# Editing a minibinder against CNL1

Target, biogenesis of lysosome-related organelles complex 1 subunit CNL1 from Herpotrichiellaceae: MSAPHSVSDTALGLTQSEIVLLRHHYQVVTQNPPSGGAMADRGRGTSRQSQPSSRAVSAASSQSVPGRIVLDHDTLNNLYIHLERVMRAIQQHIERLEEATAQSIAASRNRSNGLVSNVNSNMAKMQRIIAEIDRCEAEFERMKRIRDRVKQLRTQVDEMDARIDRSRATGHITAGTRARR

Starting binder, 74 residues: SSKNMIEVLKEGILFTLDLLKEAAGILKKTGDALVKALEAQGKFDEAKKVKDEVDADLAESDKYYDIYMKAVNS

A model of the two together, with the target as the first chain:
Amino acid sequence: MSAPHSVSDTALGLTQSEIVLLRHHYQVVTQNPPSGGAMADRGRGTSRQSQPSSRAVSAASSQSVPGRIVLDHDTLNNLYIHLERVMRAIQQHIERLEEATAQSIAASRNRSNGLVSNVNSNMAKMQRIIAEIDRCEAEFERMKRIRDRVKQLRTQVDEMDARIDRSRATGHITAGTRARR
Amino acid sequence: SSKNMIEVLKEGILFTLDLLKEAAGILKKTGDALVKALEAQGKFDEAKKVKDEVDADLAESDKYYDIYMKAVNS
Repeated sequence: MSAPHSVSDTALGLTQSEIVLLRHHYQVVTQNPPSGGAMADRGRGTSRQSQPSSRAVSAASSQSVPGRIVLDHDTLNNLYIHLERVMRAIQQHIERLEEATAQSIAASRNRSNGLVSNVNSNMAKMQRIIAEIDRCEAEFERMKRIRDRVKQLRTQVDEMDARIDRSRATGHITAGTRARR
Repeated sequence: SSKNMIEVLKEGILFTLDLLKEAAGILKKTGDALVKALEAQGKFDEAKKVKDEVDADLAESDKYYDIYMKAVNS
């Protein structure tokens, strides 16, 4: 039982109490998944899937995740890592769509001397694809703005942990040393 | 006190789950568009690979959503 409540509640009430709860749940760390699954492996150009699929399944099958999911900082961080992986996959799709569109335009230009009606039909298809890319890019930019809010939340959690650590370093655990336990 | 911090964590997780649901929708849309673009280029093997990868990613995202939503609501 730490005493960061007194620090957290003097200015705003719930913020400091929330830091105490985050610190408490953060110490359930032995059930963390192995750290070998960097989300960057879902990055550009290659979707190896070797890192996230086996590690995420392994954590769930070992009962460290489904049977022992606690609401703590690691739970939020693991979910954010998965979200970031999905967002990287979306980025890869958009980049590949842009490349495919450029290739289709080049192929149409190379054939333009022979078949005008085929070029016009292909241009109409490409215009629809370009419009769909633009819609997807707009949705993805909205998602990036929302992700920035998640990053802000993670920063707030990290600040709460730092405040708890400073409070513990200053001896706010006096209730535990008074032998009232 | 400890209930208040769990409530803040629940809000953060629920917010992130909403993002995941929206991201999964965008993943499907961009994946479906990419499949159509590859098929228009005659690259049917690549289109099938993309479709299979999207289906797997959507299924995994559904599992994360279900597991974490149950944990928040329990």

The site was a largely helical target surface, with hydrophobic L79, L83, V86, I90 and L97 set among polar H82, R85, H93 and E139. A target strand containing I69 and L71 lay at one end. The starting binder met this site with a short strand and two helices.

All structures and binding effects described here were computed, and none was measured experimentally. Edited positions belong to the binder, and each design was compared with the baseline, the best design up to that point.

## I to T at position 6

Changing I to T in the binder's strand was predicted to leave binding about the same. I6 had only grazed target L71, and T6 grazed target H5 in a shifted pose. Isoleucine apparently had little packing to lose here. The baseline stayed.

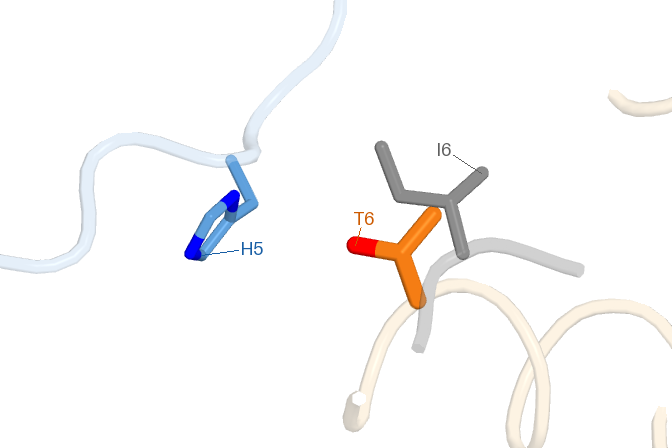
I to T at position 6 near target H5, with the old binder overlaid on the new pose (old side chain gray, new orange, target residues blue). The close-ups each come from a single predicted structure, whose polar contacts are dashed; the text goes by what most predictions agree on, which may be fewer bonds.

## T to D at position 30

Replacing T with D in the first helix was predicted to impair binding severely. T30 had hydrogen-bonded to target H93 and packed against H93 and C136, whereas the variant could not be placed reliably. Aspartate lacks threonine's hydroxyl and methyl groups, and burying its charge was probably costly. The edit was dropped.

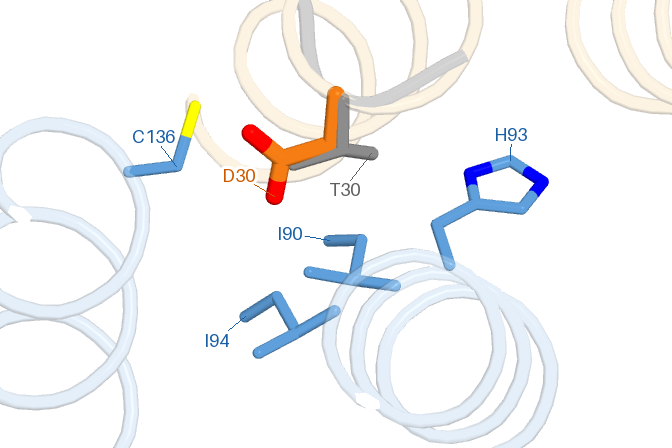
T to D at position 30, overlaid on the earlier pose, with target I90, H93, I94 and C136.

## S to T at position 1, V to Y at 8, E to Y at 53 and Y to L at 64

These edits together made a far poorer predicted binder, with no dependable pose. Only Y64, in the second helix, had held a steady contact, against target H82. Losing that ring or adding bulky tyrosines could have been responsible. None was kept.

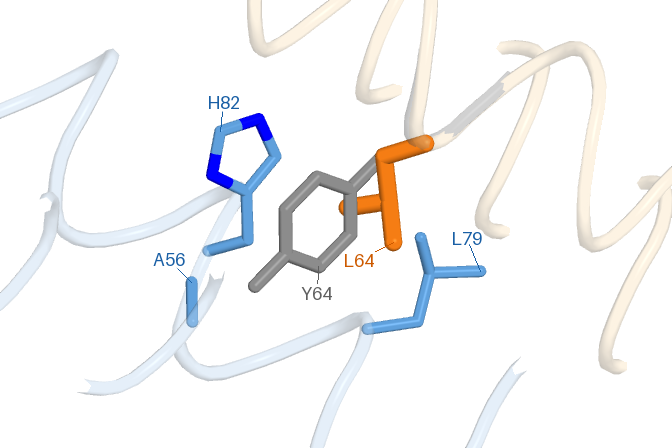
Y to L at position 64, overlaid on the earlier pose, with target A56, L79 and H82.

## F to Q at position 15 and Y to Q at 68

This pair was computed to be unfavorable. F15, in the first helix, had packed against target I146 and V150, and Y68, in the second, against target T75 and L79. Both glutamines made only glancing contact, and binder Q41 lost its hydrogen bond to target Q103 as the pose moved. Reduced aromatic packing at either position may have outweighed new contacts elsewhere. The baseline was retained.

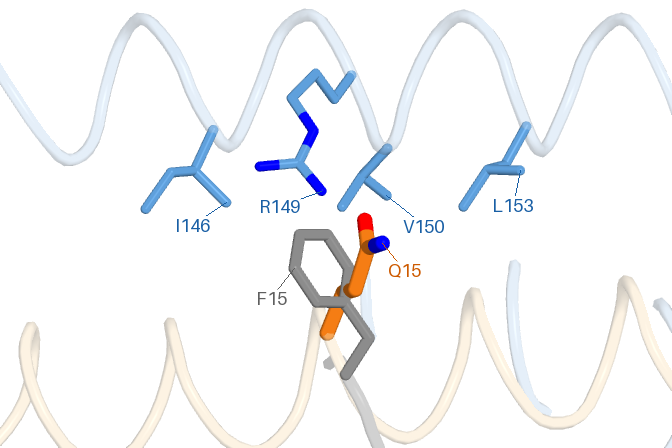
F to Q at position 15, with target I146, R149, V150 and L153.

## G to R at position 25

Substituting R for G in the first helix was predicted to improve binding. Glycine had made no steady contact, while arginine formed a salt bridge with target E139. The pose also shifted, bringing binder M5 against target I164. Charge pairing plausibly helped, as may arginine's greater preference for helices. This design became the baseline.

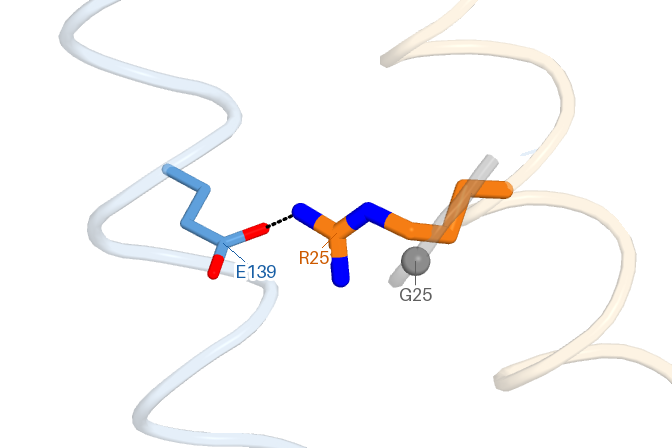
G to R at position 25, with target E139.

## N to D at position 4, V to L at 8, L to F at 20 and L to F at 34

The combination was computed to be strongly unfavorable and yielded no reliable pose. N4 had brushed target M160, and V8 had rested on target L153. In the first helix, L20 had packed against target H82 and L83, and L34 against target H93, R96 and L97. Larger rings may have crowded these surfaces, although no edit was tested alone. All were discarded.

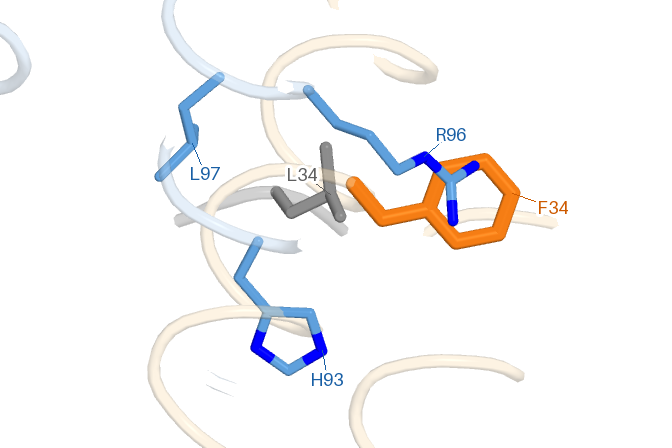
L to F at position 34, overlaid on the earlier pose, with target H93, R96 and L97.

## E to R at position 11 and Y to F at 68

Predicted binding was essentially unchanged by this pair. E11, in the first helix, had scarcely reached target L153, and R11 found no steady partner. F68 preserved tyrosine's packing on target T75 and L79 and exchanged I69 for L71 and L76, while binder L9 and K10 lost contacts. The tyrosine hydroxyl seemed dispensable, but the baseline stayed.

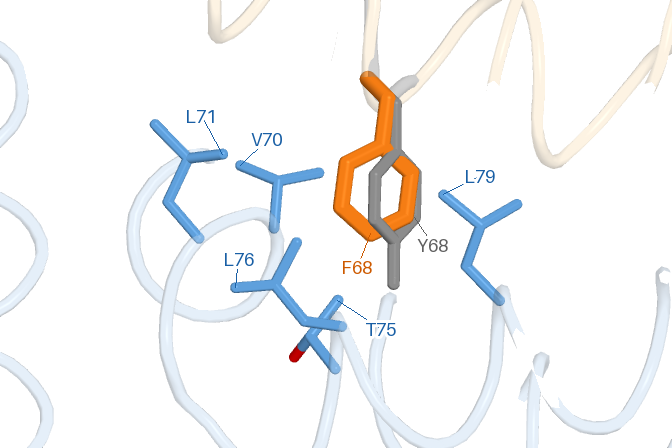
Y to F at position 68, with the old binder overlaid on the new pose and target V70, L71, T75, L76 and L79.

## L to D at position 9 and D to S at 18

Together these edits gave a better predicted binder. L9, in the strand, had packed against target L71, D72, L76 and V157, whereas D9 only skimmed target G67 and R68. Position 18, in the first helix, had no steady contact before or after.

In the new pose, binder N4 and I6 formed backbone-to-backbone hydrogen bonds with target H73 and L71, respectively, and binder M5 left target M160 and I164 for D72. Giving up the leucine's packing may have allowed the strands to pair, though the edits were not separated. Both entered the baseline.

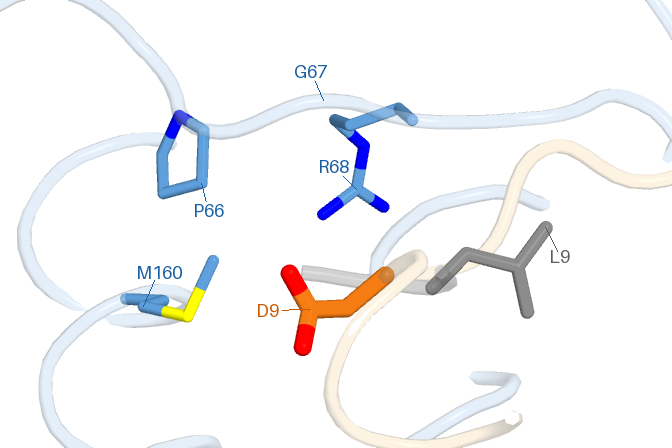
L to D at position 9, with the old binder overlaid on the new pose and target P66, G67, R68 and M160.

## G to V at position 12, K to N at 29, T to F at 30 and V to M at 72

This set was predicted to impair binding. V12 gained packing on target H25, M72 on target I69, and F30 on target I90, I94 and L97. However, position 29 lost its salt bridge to target E139, and both position 30 and the backbone of binder G31 lost hydrogen bonds to target H93. The added hydrophobic contact apparently did not compensate for these polar losses, and the set was dropped.

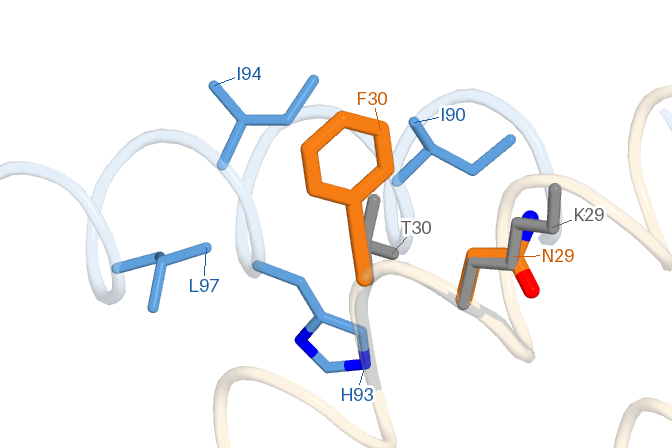
T to F at position 30 and K to N at 29, with the old binder overlaid on the new pose and target I90, H93, I94 and L97.

## E to T at position 7, F to Q at 15, A to L at 33 and Y to F at 68

These edits were jointly computed to be favorable. In the strand, T7 still packed on target R68 but lost E7's hydrogen bond to that residue's backbone and its contact with target V70. Q15 lay against target L22, whereas F15 had met R149. L33 offered a larger hydrophobic side chain to the same partners as alanine, target L97 and E132. F68 retained packing on target L71, T75, L76 and L79 without tyrosine's hydrogen bonds.

The shifted pose also restored the salt bridge from binder R25 to target E139 and brought binder L19 against target M143. No single edit could be credited, but glutamine at 15, earlier part of an unfavorable pair, was tolerated in this setting. All were carried into the baseline.

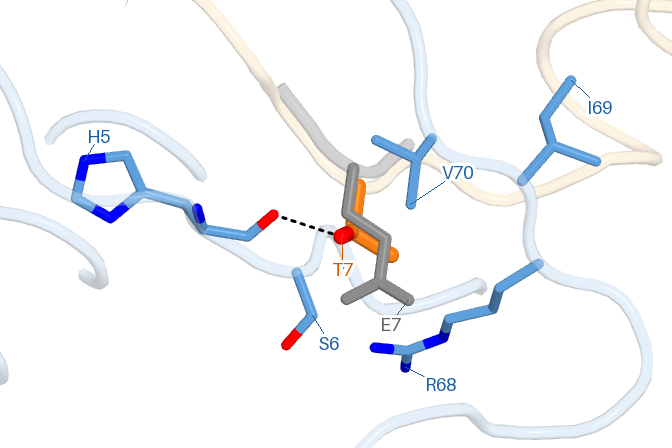
E to T at position 7, with the old binder overlaid on the new pose and target H5, S6, R68, I69 and V70.

## L to I at position 19

Exchanging L for I in the first helix was computed to be neutral. Both residues packed on target L83 and M143, and isoleucine also reached I146. This hydrophobic patch seemed to accept either shape. Leucine was retained.

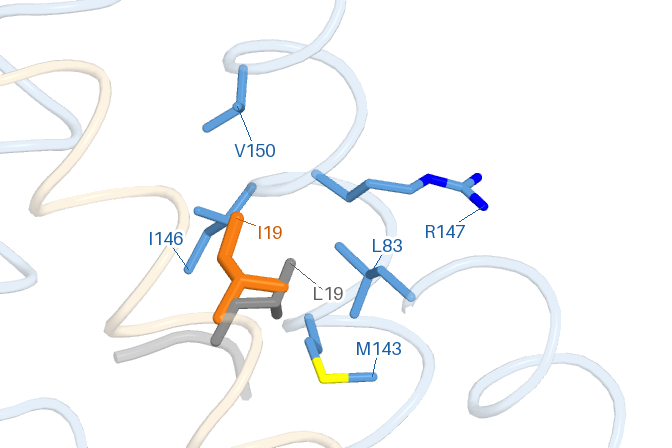
L to I at position 19, with target L83, M143, I146, R147 and V150.

## E to M at position 60

With M replacing E in the second helix, predicted binding hardly changed. Methionine kept the packing against target H82 but lost the salt bridge to target R85, suggesting that this charge pair contributed little net benefit. The baseline stayed.

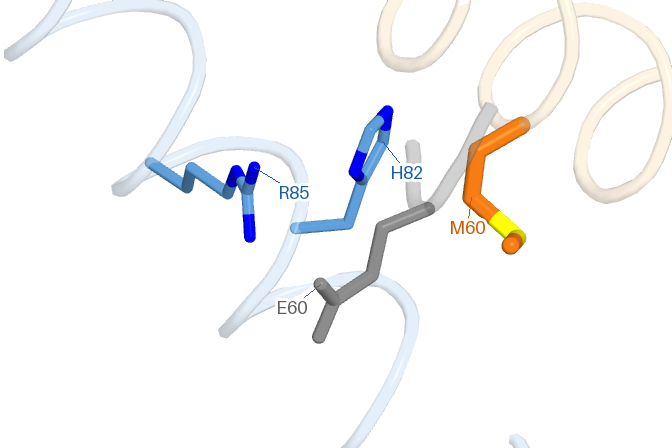
E to M at position 60, with target H82 and R85.

## L to K at position 20, L to D at 38, Y to F at 64 and Y to K at 65

The result was a much poorer predicted binder, lacking a reliable pose. Y64 had packed on target N78, L79 and H82. The others had made only light contact: L20 with target L79, H82 and L83, L38 with target R96, and Y65 with target V29. Charges at these formerly hydrophobic positions may have disturbed the interface or the binder's own fold. None was adopted.

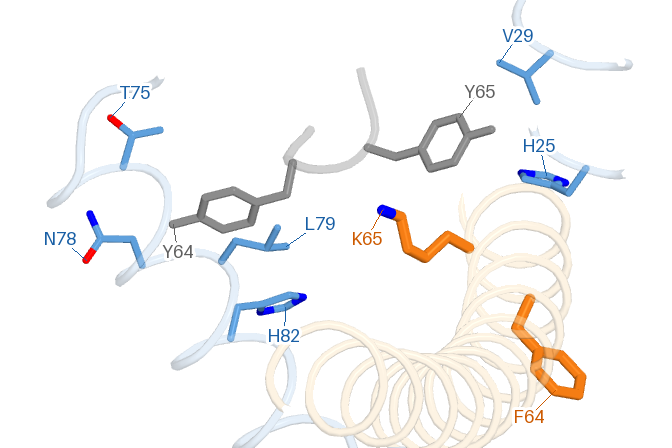
Y to F at position 64 and Y to K at 65, overlaid on the earlier pose, with target H25, V29, T75, N78, L79 and H82.

## N to W at position 4, I to F at 6, D to Y at 57 and E to L at 60

A large impairment of binding was predicted, and the binder could not be placed with confidence. N4 and I6 had paired with the target backbone at H73 and L71, while D57 and E60 had formed salt bridges with target R85. Bulky rings may have disrupted the pairing, or losing both acids may have cost more than losing E60 alone. The edits were discarded.

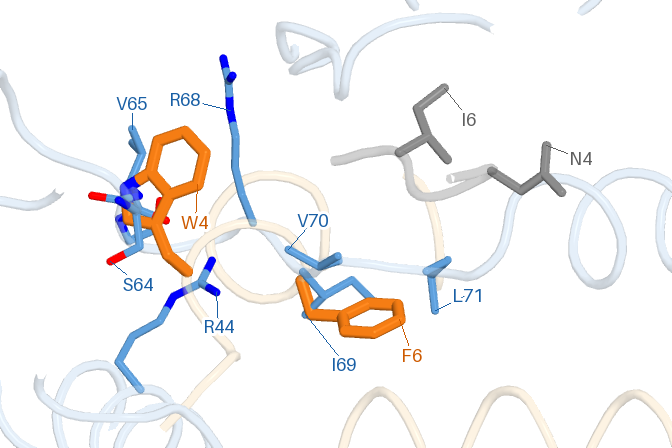
I to F at position 6 and N to W at 4, overlaid on the earlier pose, with target R44, S64, V65, P66, R68, I69, V70 and L71.

## L to F at position 14 and A to S at 23

These first-helix edits had no clear effect on predicted binding. F14 lost leucine's faint contact with target H25, while S23 packed on target M143, which alanine had only brushed. Binder K29 gained a salt bridge to target E139, but binder R25 approached the like-charged target R142, perhaps offsetting it. The baseline was retained.

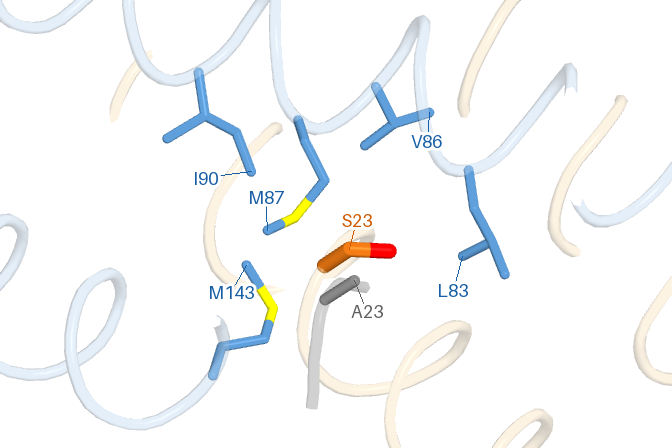
A to S at position 23, with target L83, V86, M87, I90 and M143.

## E to L at position 11

Changing E to L in the first helix gave a comparable predicted binder. E11 had grazed target G67, whereas leucine packed on target L22 and Y26. The pose shifted and binder R25 lost its salt bridge to target E139, so gain and loss may have balanced. The edit was not kept.

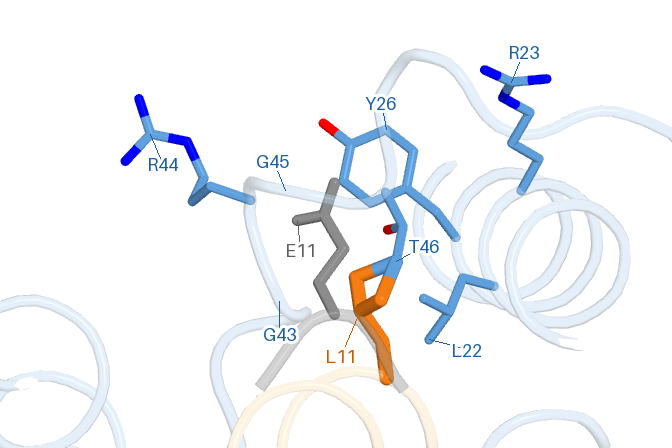
E to L at position 11, with target L22, R23, Y26, G43, R44, G45 and T46.

## The final design and what the target favored

The best design was the baseline reached with the edits at positions 7, 15, 33 and 68, which also carried R25, D9 and S18. It was a far better predicted binder than the start, with a confidently modelled interface.

Final binder: SSKNMITVDKEGILQTLSLLKEAARILKKTGDLLVKALEAQGKFDEAKKVKDEVDADLAESDKYYDIFMKAVNS

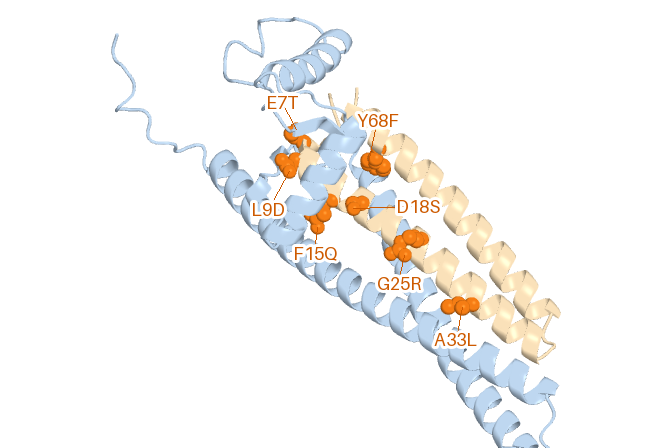
The final complex, with the target pale blue, the binder pale orange and side chains that differ from the start as orange spheres.

The predictions favored backbone pairing between binder positions 4, 6, 8 and 10 and the target stretch from G67 to H73, which emerged after aspartate at 9 and serine at 18 were introduced. Along the first helix, aliphatic residues at 19, 26, 27, 33 and 34 covered the target surface formed by L83, V86, I90, L97 and M143. Position 30 favored threonine, small and able to hydrogen-bond to target H93, and position 25 favored arginine facing target E139. On the second helix, aromatic rings at 64 and 68 covered target L79 and its neighbors, and D57 paired with target R85. Positions 11 and 60 tolerated either charged or hydrophobic side chains.

The clearest thing to avoid, by these predictions, was aspartate at 30. Aromatic bulk at 4, 6, 8, 20, 30 or 34, charges at 20, 38 or 65, and loss of the ring at 64 or 68 also accompanied poorer predicted binding, but only alongside other edits, so those cautions were less certain.